# Recognition of a bacterial glutaredoxin family protein by a nanobody

A surface of loops and helices sets a binder two chemical tasks: to cover its nonpolar patches, and to replace the hydrogen bonds that its exposed backbone makes with water. A bacterial glutaredoxin family protein posed this problem to a nanobody. All structures and binding effects described here were computed rather than measured.

Target sequence: MSTPQLQRHRVIVFTTPTCPWCTRAKSYLRQHRIAFREVDVSRDPTAARDLVRRTGQTGVPVVEIDGKPIVGFDRARVDRALGLTGTRR

Starting nanobody: EVQLLESGGGEVQPGGSLRLSCAASGFTFSNSLMSWYRQAPGKQREWVSTISIVGRTDYAESVKGRFTISRDNAKNTLYLQMSSLRAEDTAVYYCARLLFFSFMSTRDDLIVWGQGTLVTVKP

The predicted pose of the binder on its target:
Amino acid sequence: MSTPQLQRHRVIVFTTPTCPWCTRAKSYLRQHRIAFREVDVSRDPTAARDLVRRTGQTGVPVVEIDGKPIVGFDRARVDRALGLTGTRR
Amino acid sequence: EVQLLESGGGEVQPGGSLRLSCAASGFTFSNSLMSWYRQAPGKQREWVSTISIVGRTDYAESVKGRFTISRDNAKNTLYLQMSSLRAEDTAVYYCARLLFFSFMSTRDDLIVWGQGTLVTVKP
């Protein structure tokens, strides 16, 4: 049995409109009651360019947790970063 | 089929101005993030400017204050107003559509390019 994560996280999800995996990533975070900010890169040219520079690619979602980008919706990496390992919902 | 057609290039004296246009077709222009790039002879293609679907803009440091990107969604046209031109601005300028994709899909055409328009800044 894992102790629930008590620490707040700075979570940003980089998305575009009509991105199915972005929708899944956001739904997963909501299901676990994780607050996050969404950045639509189609509306923000600085964020779009910065995302490509930082990650070397143009795929979304990118889930940034406490300043560290996770490319794609990699549930295992998201769980580890948020302390959700061993918690089932 | 996506098409991007640049125009407005030419020769200009240092300190001069040019306005580049890019006519777009084959996609919903108003929902696309659009950019200008340039490639000088013997150099890699470099980013110049980007405009978002809501008109927010960003610029390469080398062109800030001299170039202005704009779009007219009713005419499916992207613009680059260039002023205070310098010799180092000599390049082929390309209109580009930047396409972000869902990570779980494989895409080879992430940026759609036009044919380019030559800008030459003469002594």
């Amino acid at each position: 049995m894992s102790t629930p994560q008590l620490q707040r996280h700075r979570v940003i999800v980089f998305t575009t409109p009509t991105c199915p995996w972005c929708t899944r990533a956001k739904s997963y975070l909501r299901q676990h009651r994780i607050a996050f900010r969404e950045v639509d890169v189609s509306r923000d040219p600085t964020a779009a360019r910065d995302l490509v520079r930082r990650t070397g690619q143009t795929g979304v979602p990118v889930v940034e947790i406490d300043g560290k980008p996770i490319v794609g919706f990699d549930r295992a990496r998201v769980d580890r970063a948020l302390g959700l390992t061993g918690t089932r919902r | 089929e996506v098409q991007l057609l640049e125009s407005g290039g030419g020769e200009v004296q240092p300190g001069g101005s040019l306005r580049l246009s890019c006519a777009a077709s084959g996609f919903t222009f108003s929902n696309s993030l659009m950019s200008w790039y340039r490639q000088a002879p013997g150099k890699q293609r470099e980013w110049v400017s980007t405009i978002s679907i809501v008109g927010r803009t960003d610029y390469a440091e080398s062109v800030k204050g001299r170039f202005t990107i704009s779009r007219d969604n009713a005419k499916n046209t992207l613009y680059l107003q260039m002023s205070s031109l310098r010799a180092e601005d000599t390049a082929v300028y390309y209109c580009a559509r930047l396409l972000f994709f869902s990570f779980m899909s494989t895409r080879d055409d992430l940026i759609v390019w036009g044919q380019g328009t030559l800008v030459t800044v003469k002594p």

Numbering ran sequentially along each chain, without an antibody scheme. Initially, the nanobody's second binding loop, CDR2, lay against target Ser42, Arg43, Pro45 and Thr46. Its third, CDR3, paired with the backbone of target Thr58 and Val60 and set Phe100 against a patch including target Val41, Ala48 and Val52. Each design was compared with the best so far, called the template.

## Leu33His/Phe103Ser

Relative to the starting template, Leu33His/Phe103Ser weakened the predicted association. Leu33 had rested on target Ser42 and Ala48, and Phe103 on target Val71 and Gly72. The design could not be placed reliably, so lost nonpolar contact was only a plausible cause.

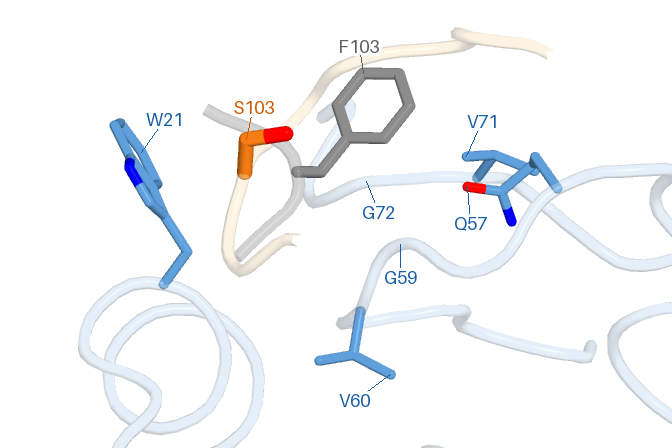
Phe103Ser near target Val60, Val71 and Gly72, with the old side chain gray, the new orange and target residues blue. Here and below, any dashes link polar atoms that lie close in one sampled model; the text goes by what most predictions agree on, which may be fewer bonds.

## Asp58Tyr/Leu98Thr/Phe100Tyr

Asp58Tyr/Leu98Thr/Phe100Tyr was predicted to disfavor binding. Asp58 had hydrogen-bonded to target Thr46, Leu98 had grazed target Thr58, and Phe100 had occupied the largely nonpolar patch. Burying a hydroxyl there may have been costly, but no dependable structure emerged.

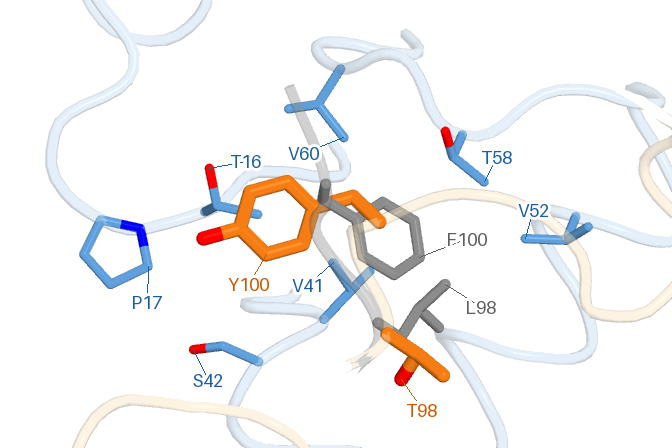
Phe100Tyr and Leu98Thr, overlaid on the template's pose, near target Val41, Val52 and Thr58.

## Leu33Val/Ser102Asp

With Leu33Val/Ser102Asp introduced, predicted binding improved greatly, and this design became the template. Where Ser102 had made only glancing contacts, Asp102 settled against target Cys19, Pro20 and Trp21 and hydrogen-bonded to the Trp21 backbone. A helix began there, and its free amide groups probably suited a carboxylate. Val33 kept target Ser42 but lost Ala48; neither mutation was tested alone.

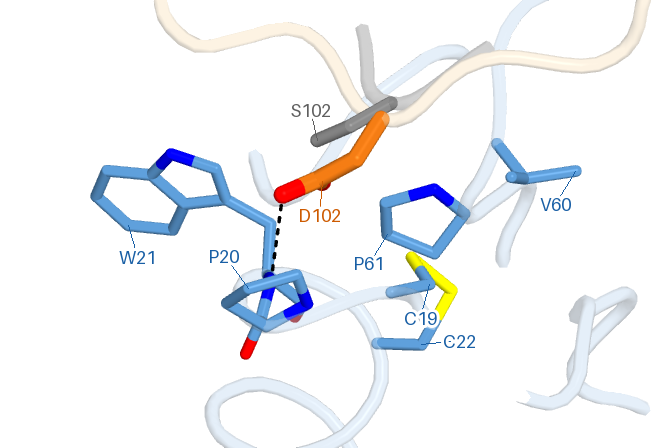
Ser102Asp beside target Cys19, Pro20, Trp21 and Cys22.

## Ser52Thr/Asp102Ser/Arg107Ala

The computed verdict on Ser52Thr/Asp102Ser/Arg107Ala was a loss. Restoring serine removed the hydrogen bond to target Trp21, consistent with a role for Asp102. However, Thr52 also lost a bond to the target Arg43 backbone despite wider contact, and Ala107 gave up a faint touch on target Gln57.

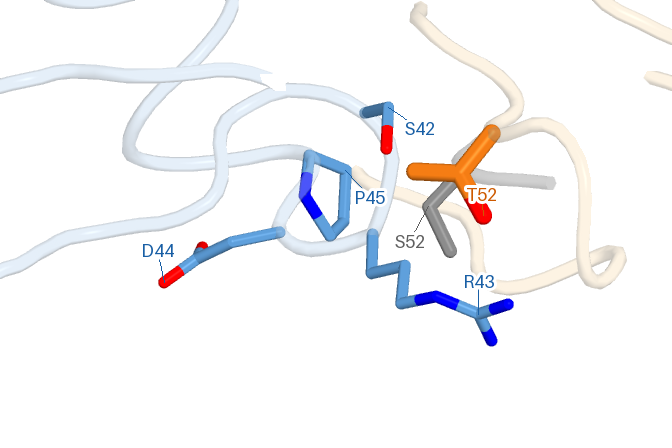
Ser52Thr beside target Ser42, Arg43, Asp44 and Pro45.

## Arg56Trp/Asp102Tyr/Arg107Gln

For Arg56Trp/Asp102Tyr/Arg107Gln, the prediction was sharply reduced binding. Arg56 had lain on target Pro45, and Arg107 had brushed target Gln57. Tyrosine probably fitted the helix end less well than Asp102, although no trustworthy complex was available to confirm this.

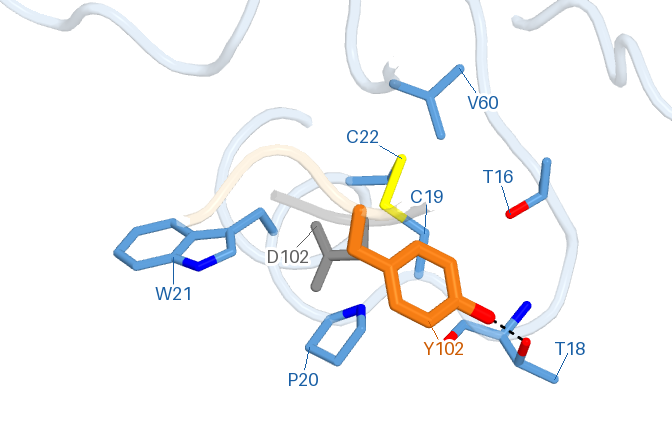
Asp102Tyr near target Cys19, Pro20 and Trp21.

## Thr50Arg/Phe103Leu

The modelled effect of Thr50Arg/Phe103Leu was to weaken binding greatly. Thr50 had contacted target Pro45, while Phe103 had covered target Gly59, Val60, Val71 and Gly72. With the new arrangement uncertain, either crowding by arginine or loss of the ring could have been responsible.

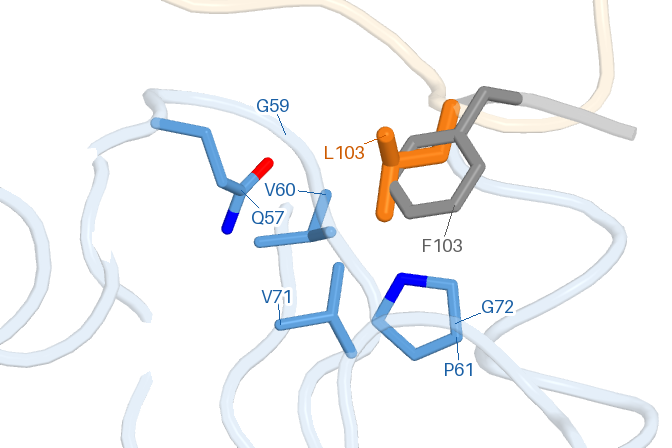
Phe103Leu near target Gly59, Val60 and Val71.

## Phe101Tyr/Phe103Arg/Leu110Asn

Relative to the template, Phe101Tyr/Phe103Arg/Leu110Asn strengthened the predicted association and was carried forward. Tyr101 added contact with target Thr58. Arg103 hydrogen-bonded to target Gln57 and paired backbones with target Val60, while the Asn110 backbone bonded to target Thr58. Better polar pairing along this loop may have explained the gain.

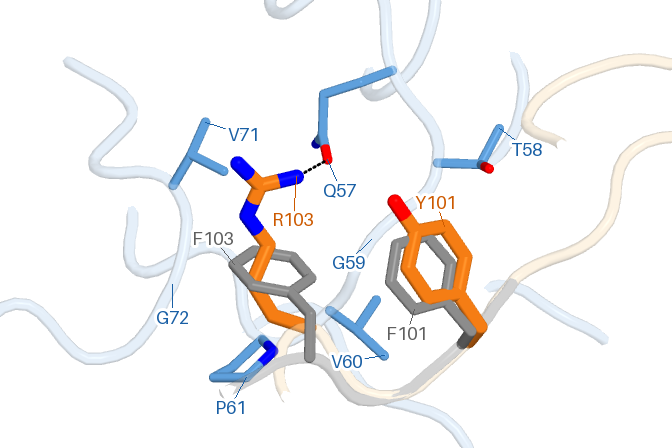
Phe103Arg and Phe101Tyr along target Gln57, Thr58, Gly59 and Val60.

## Tyr101Leu/Arg103Leu

Tyr101Leu/Arg103Leu within CDR3 favored predicted binding and gave the next template. Both leucines kept their backbone bonds to target Val60, and Leu103 still touched target Gly59 and Val71. Other contacts, including the bond to target Gln57, were lost, leaving the gain unexplained. Leucine's acceptability here cast suspicion on Thr50Arg in the earlier loss.

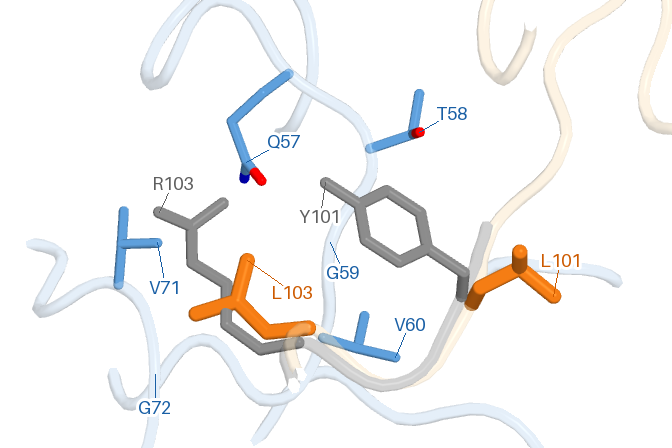
Arg103Leu and Tyr101Leu near target Gln57, Val60 and Val71.

## Leu101Trp/Ile111Ser

Once Leu101Trp/Ile111Ser was introduced, expected binding fell steeply. Trp101 retained the backbone bond to target Val60 and added contact with target Gly59, whereas Ser111 scarcely reached target Thr58, against which Ile111 had rested. Either that lost packing or the indole's bulk may have mattered.

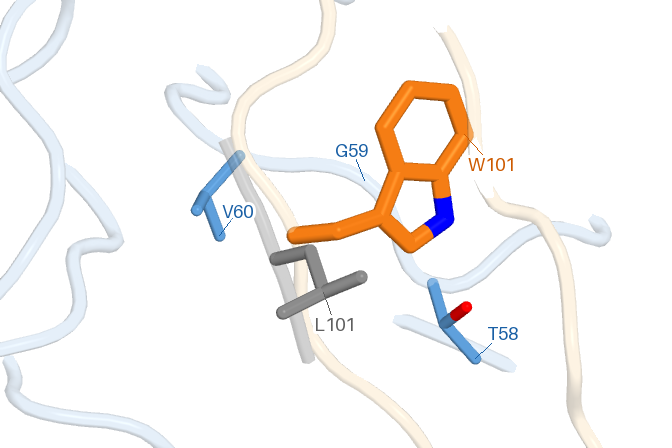
Leu101Trp beside target Thr58, Gly59 and Val60.

## Asp102Gly/Leu103Phe

The prediction for Asp102Gly/Leu103Phe was a loss. Gly102 lacked the hydrogen bond to target Trp21, and Phe103 lay against that tryptophan instead of target Gly59 and Val71. Since phenylalanine had served in earlier templates, the missing carboxylate seemed the likelier cause.

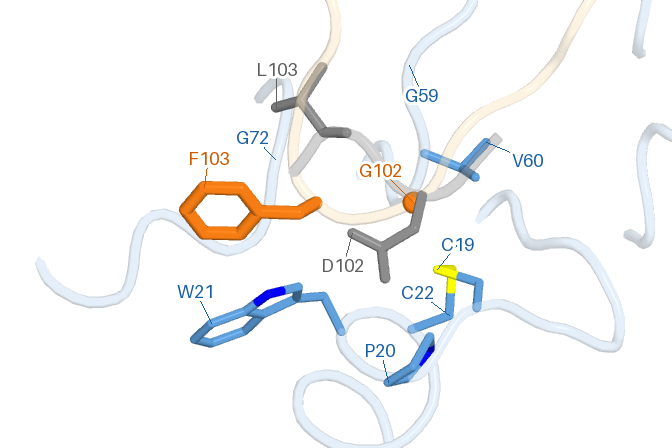
Leu103Phe and Asp102Gly near target Cys19, Trp21 and Val60.

## Thr50Leu/Ser52Ile/Asp58Gln

Thr50Leu/Ser52Ile/Asp58Gln was computed to reduce binding severely. Thr50 had met target Pro45, while Ser52 and Asp58 had hydrogen-bonded to target Arg43 and Thr46, respectively. Larger side chains may have spoiled this close polar fit, but their placement remained unresolved.

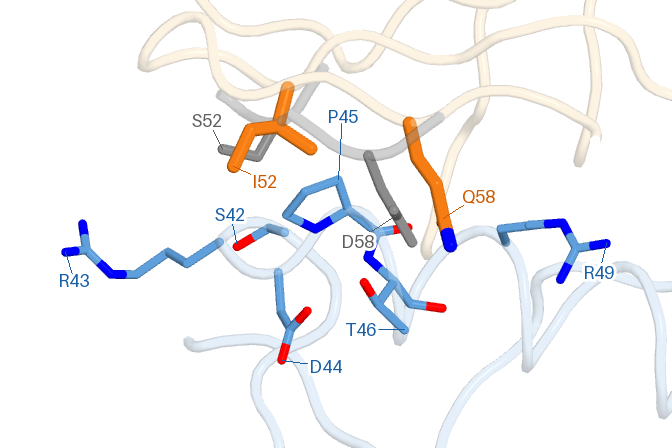
Ser52Ile and Asp58Gln near target Arg43, Pro45 and Thr46.

## Val54Gln/Leu98Val

What Val54Gln/Leu98Val did to predicted binding was weaken it greatly. Gln54 still lay on target Arg43, and Val98 still skimmed target Val52 and Thr58. Binder Ser52 lost its bond to the target Arg43 backbone, but the contacts otherwise offered little explanation for so large an effect.

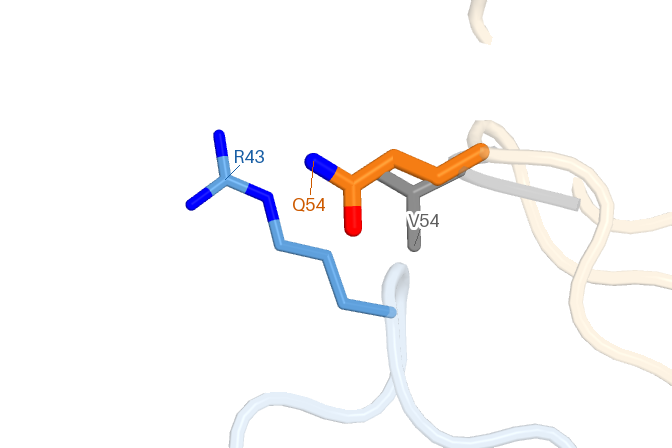
Val54Gln beside target Arg43.

## Val33Ser/Arg56Lys/Leu101Tyr

Compared with the template, Val33Ser/Arg56Lys/Leu101Tyr weakened the modelled association. Ser33 hydrogen-bonded to the target Ser42 backbone, Lys56 stayed on target Pro45, and Tyr101 added target Thr58 and Gly59. Meanwhile, binder Phe100 exchanged target Val52 for Thr16 and Ser42, a more polar setting that may have outweighed the additions.

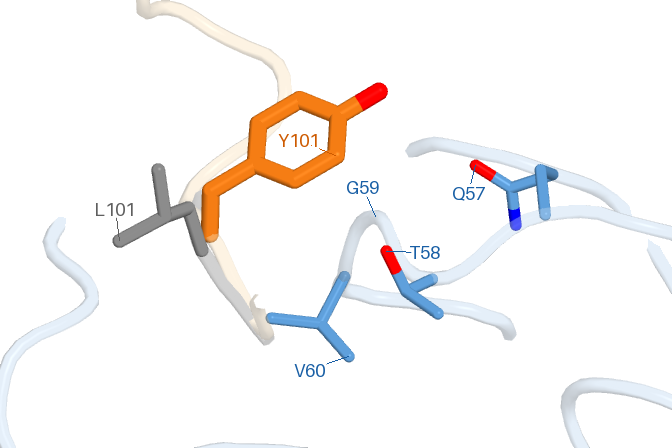
Leu101Tyr beside target Thr58, Gly59 and Val60.

## Ser52His/Ile53Leu/Arg56Val

Ser52His/Ile53Leu/Arg56Val within CDR2 strongly disfavored predicted binding. Ser52 and Ile53 had bonded to the target backbone at Arg43 and Ser42, and Arg56 had covered target Pro45. Histidine was perhaps too large for serine's place, though the modelled geometry was unreliable.

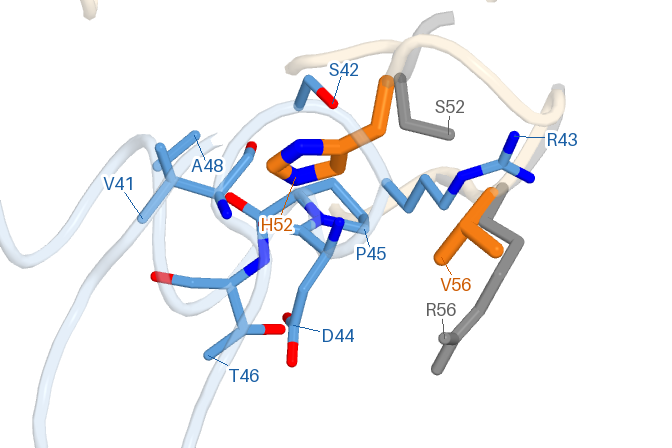
Ser52His and Arg56Val, overlaid on the template's pose, near target Ser42, Arg43 and Pro45.

## Ile53Tyr/Asp102Trp

With Ile53Tyr/Asp102Trp in place, binding was expected to weaken greatly. Large aromatics replaced the residues that had fitted target Ser42 and Arg43 and the helix end at target Trp21. No convincing complex formed in the model, and either site could have been disrupted.

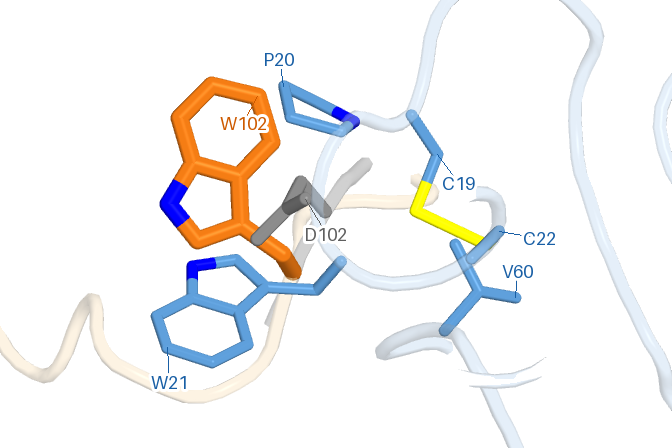
Asp102Trp near target Cys19, Pro20 and Trp21.

## Arg56Ile/Asp58Tyr

The computed result for Arg56Ile/Asp58Tyr was a large loss. Both positions kept contact with target Pro45, and Tyr58 also reached target Arg49, but the hydrogen bond to target Thr46 disappeared. Binder Phe100 also lost target Leu51. The added aromatic surface apparently could not compensate.

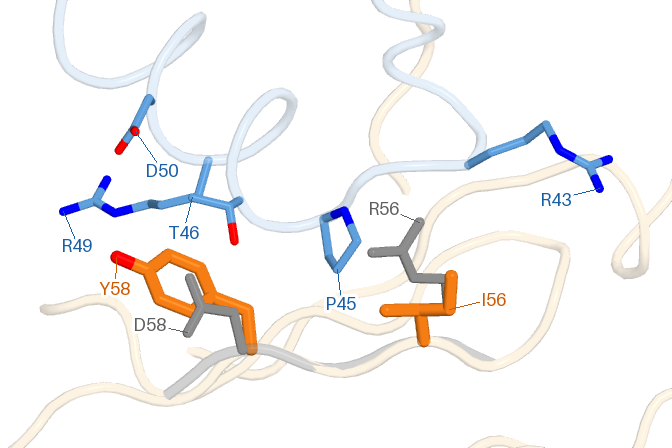
Asp58Tyr and Arg56Ile near target Pro45, Thr46 and Arg49.

## Thr50Glu/Leu103His

For Thr50Glu/Leu103His, the prediction was much poorer binding. More polar groups replaced Thr50, beside target Pro45, and Leu103, beside target Gly59 and Val71. Stripping water from them may have been costly, an inference made without a reliable bound structure.

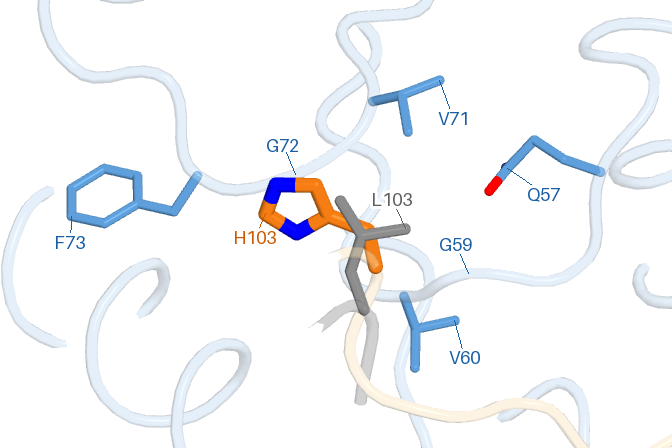
Leu103His near target Gly59, Val60 and Val71.

## The resulting nanobody

The best design was the template established by Tyr101Leu/Arg103Leu. It differed from the start by Leu33Val/Phe101Leu/Ser102Asp/Phe103Leu/Leu110Asn and was predicted to bind far better, through a confidently modelled interface.

Final sequence: EVQLLESGGGEVQPGGSLRLSCAASGFTFSNSVMSWYRQAPGKQREWVSTISIVGRTDYAESVKGRFTISRDNAKNTLYLQMSSLRAEDTAVYYCARLLFLDLMSTRDDNIVWGQGTLVTVKP

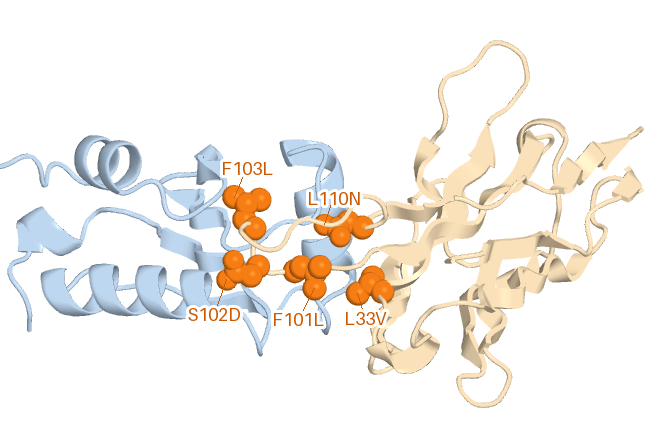
The final complex, with the target pale blue, the binder pale orange and side chains differing from the start as orange spheres.

## What the target asked of a binder

In CDR3, the predictions favored Asp102 as a compact hydrogen-bond acceptor at the target's helix end, and Phe100 on its nonpolar patch. Positions 101 and 103 paired with target Val60 through their backbones and accepted several side chains, with two leucines faring best. Met104 and Ile111 supplied nonpolar contact with target Trp21 and Thr58.

Around target Ser42 to Thr46, the predictions favored small polar residues at binder 50 and 52, aspartate at 58, and aliphatic residues at 33, 53 and 54. They disfavored every design that replaced Asp102 or altered CDR2, often with bulkier residues, although grouped mutations left individual blame uncertain. Above all, they argued against trading a well-placed hydrogen bond for more contact surface.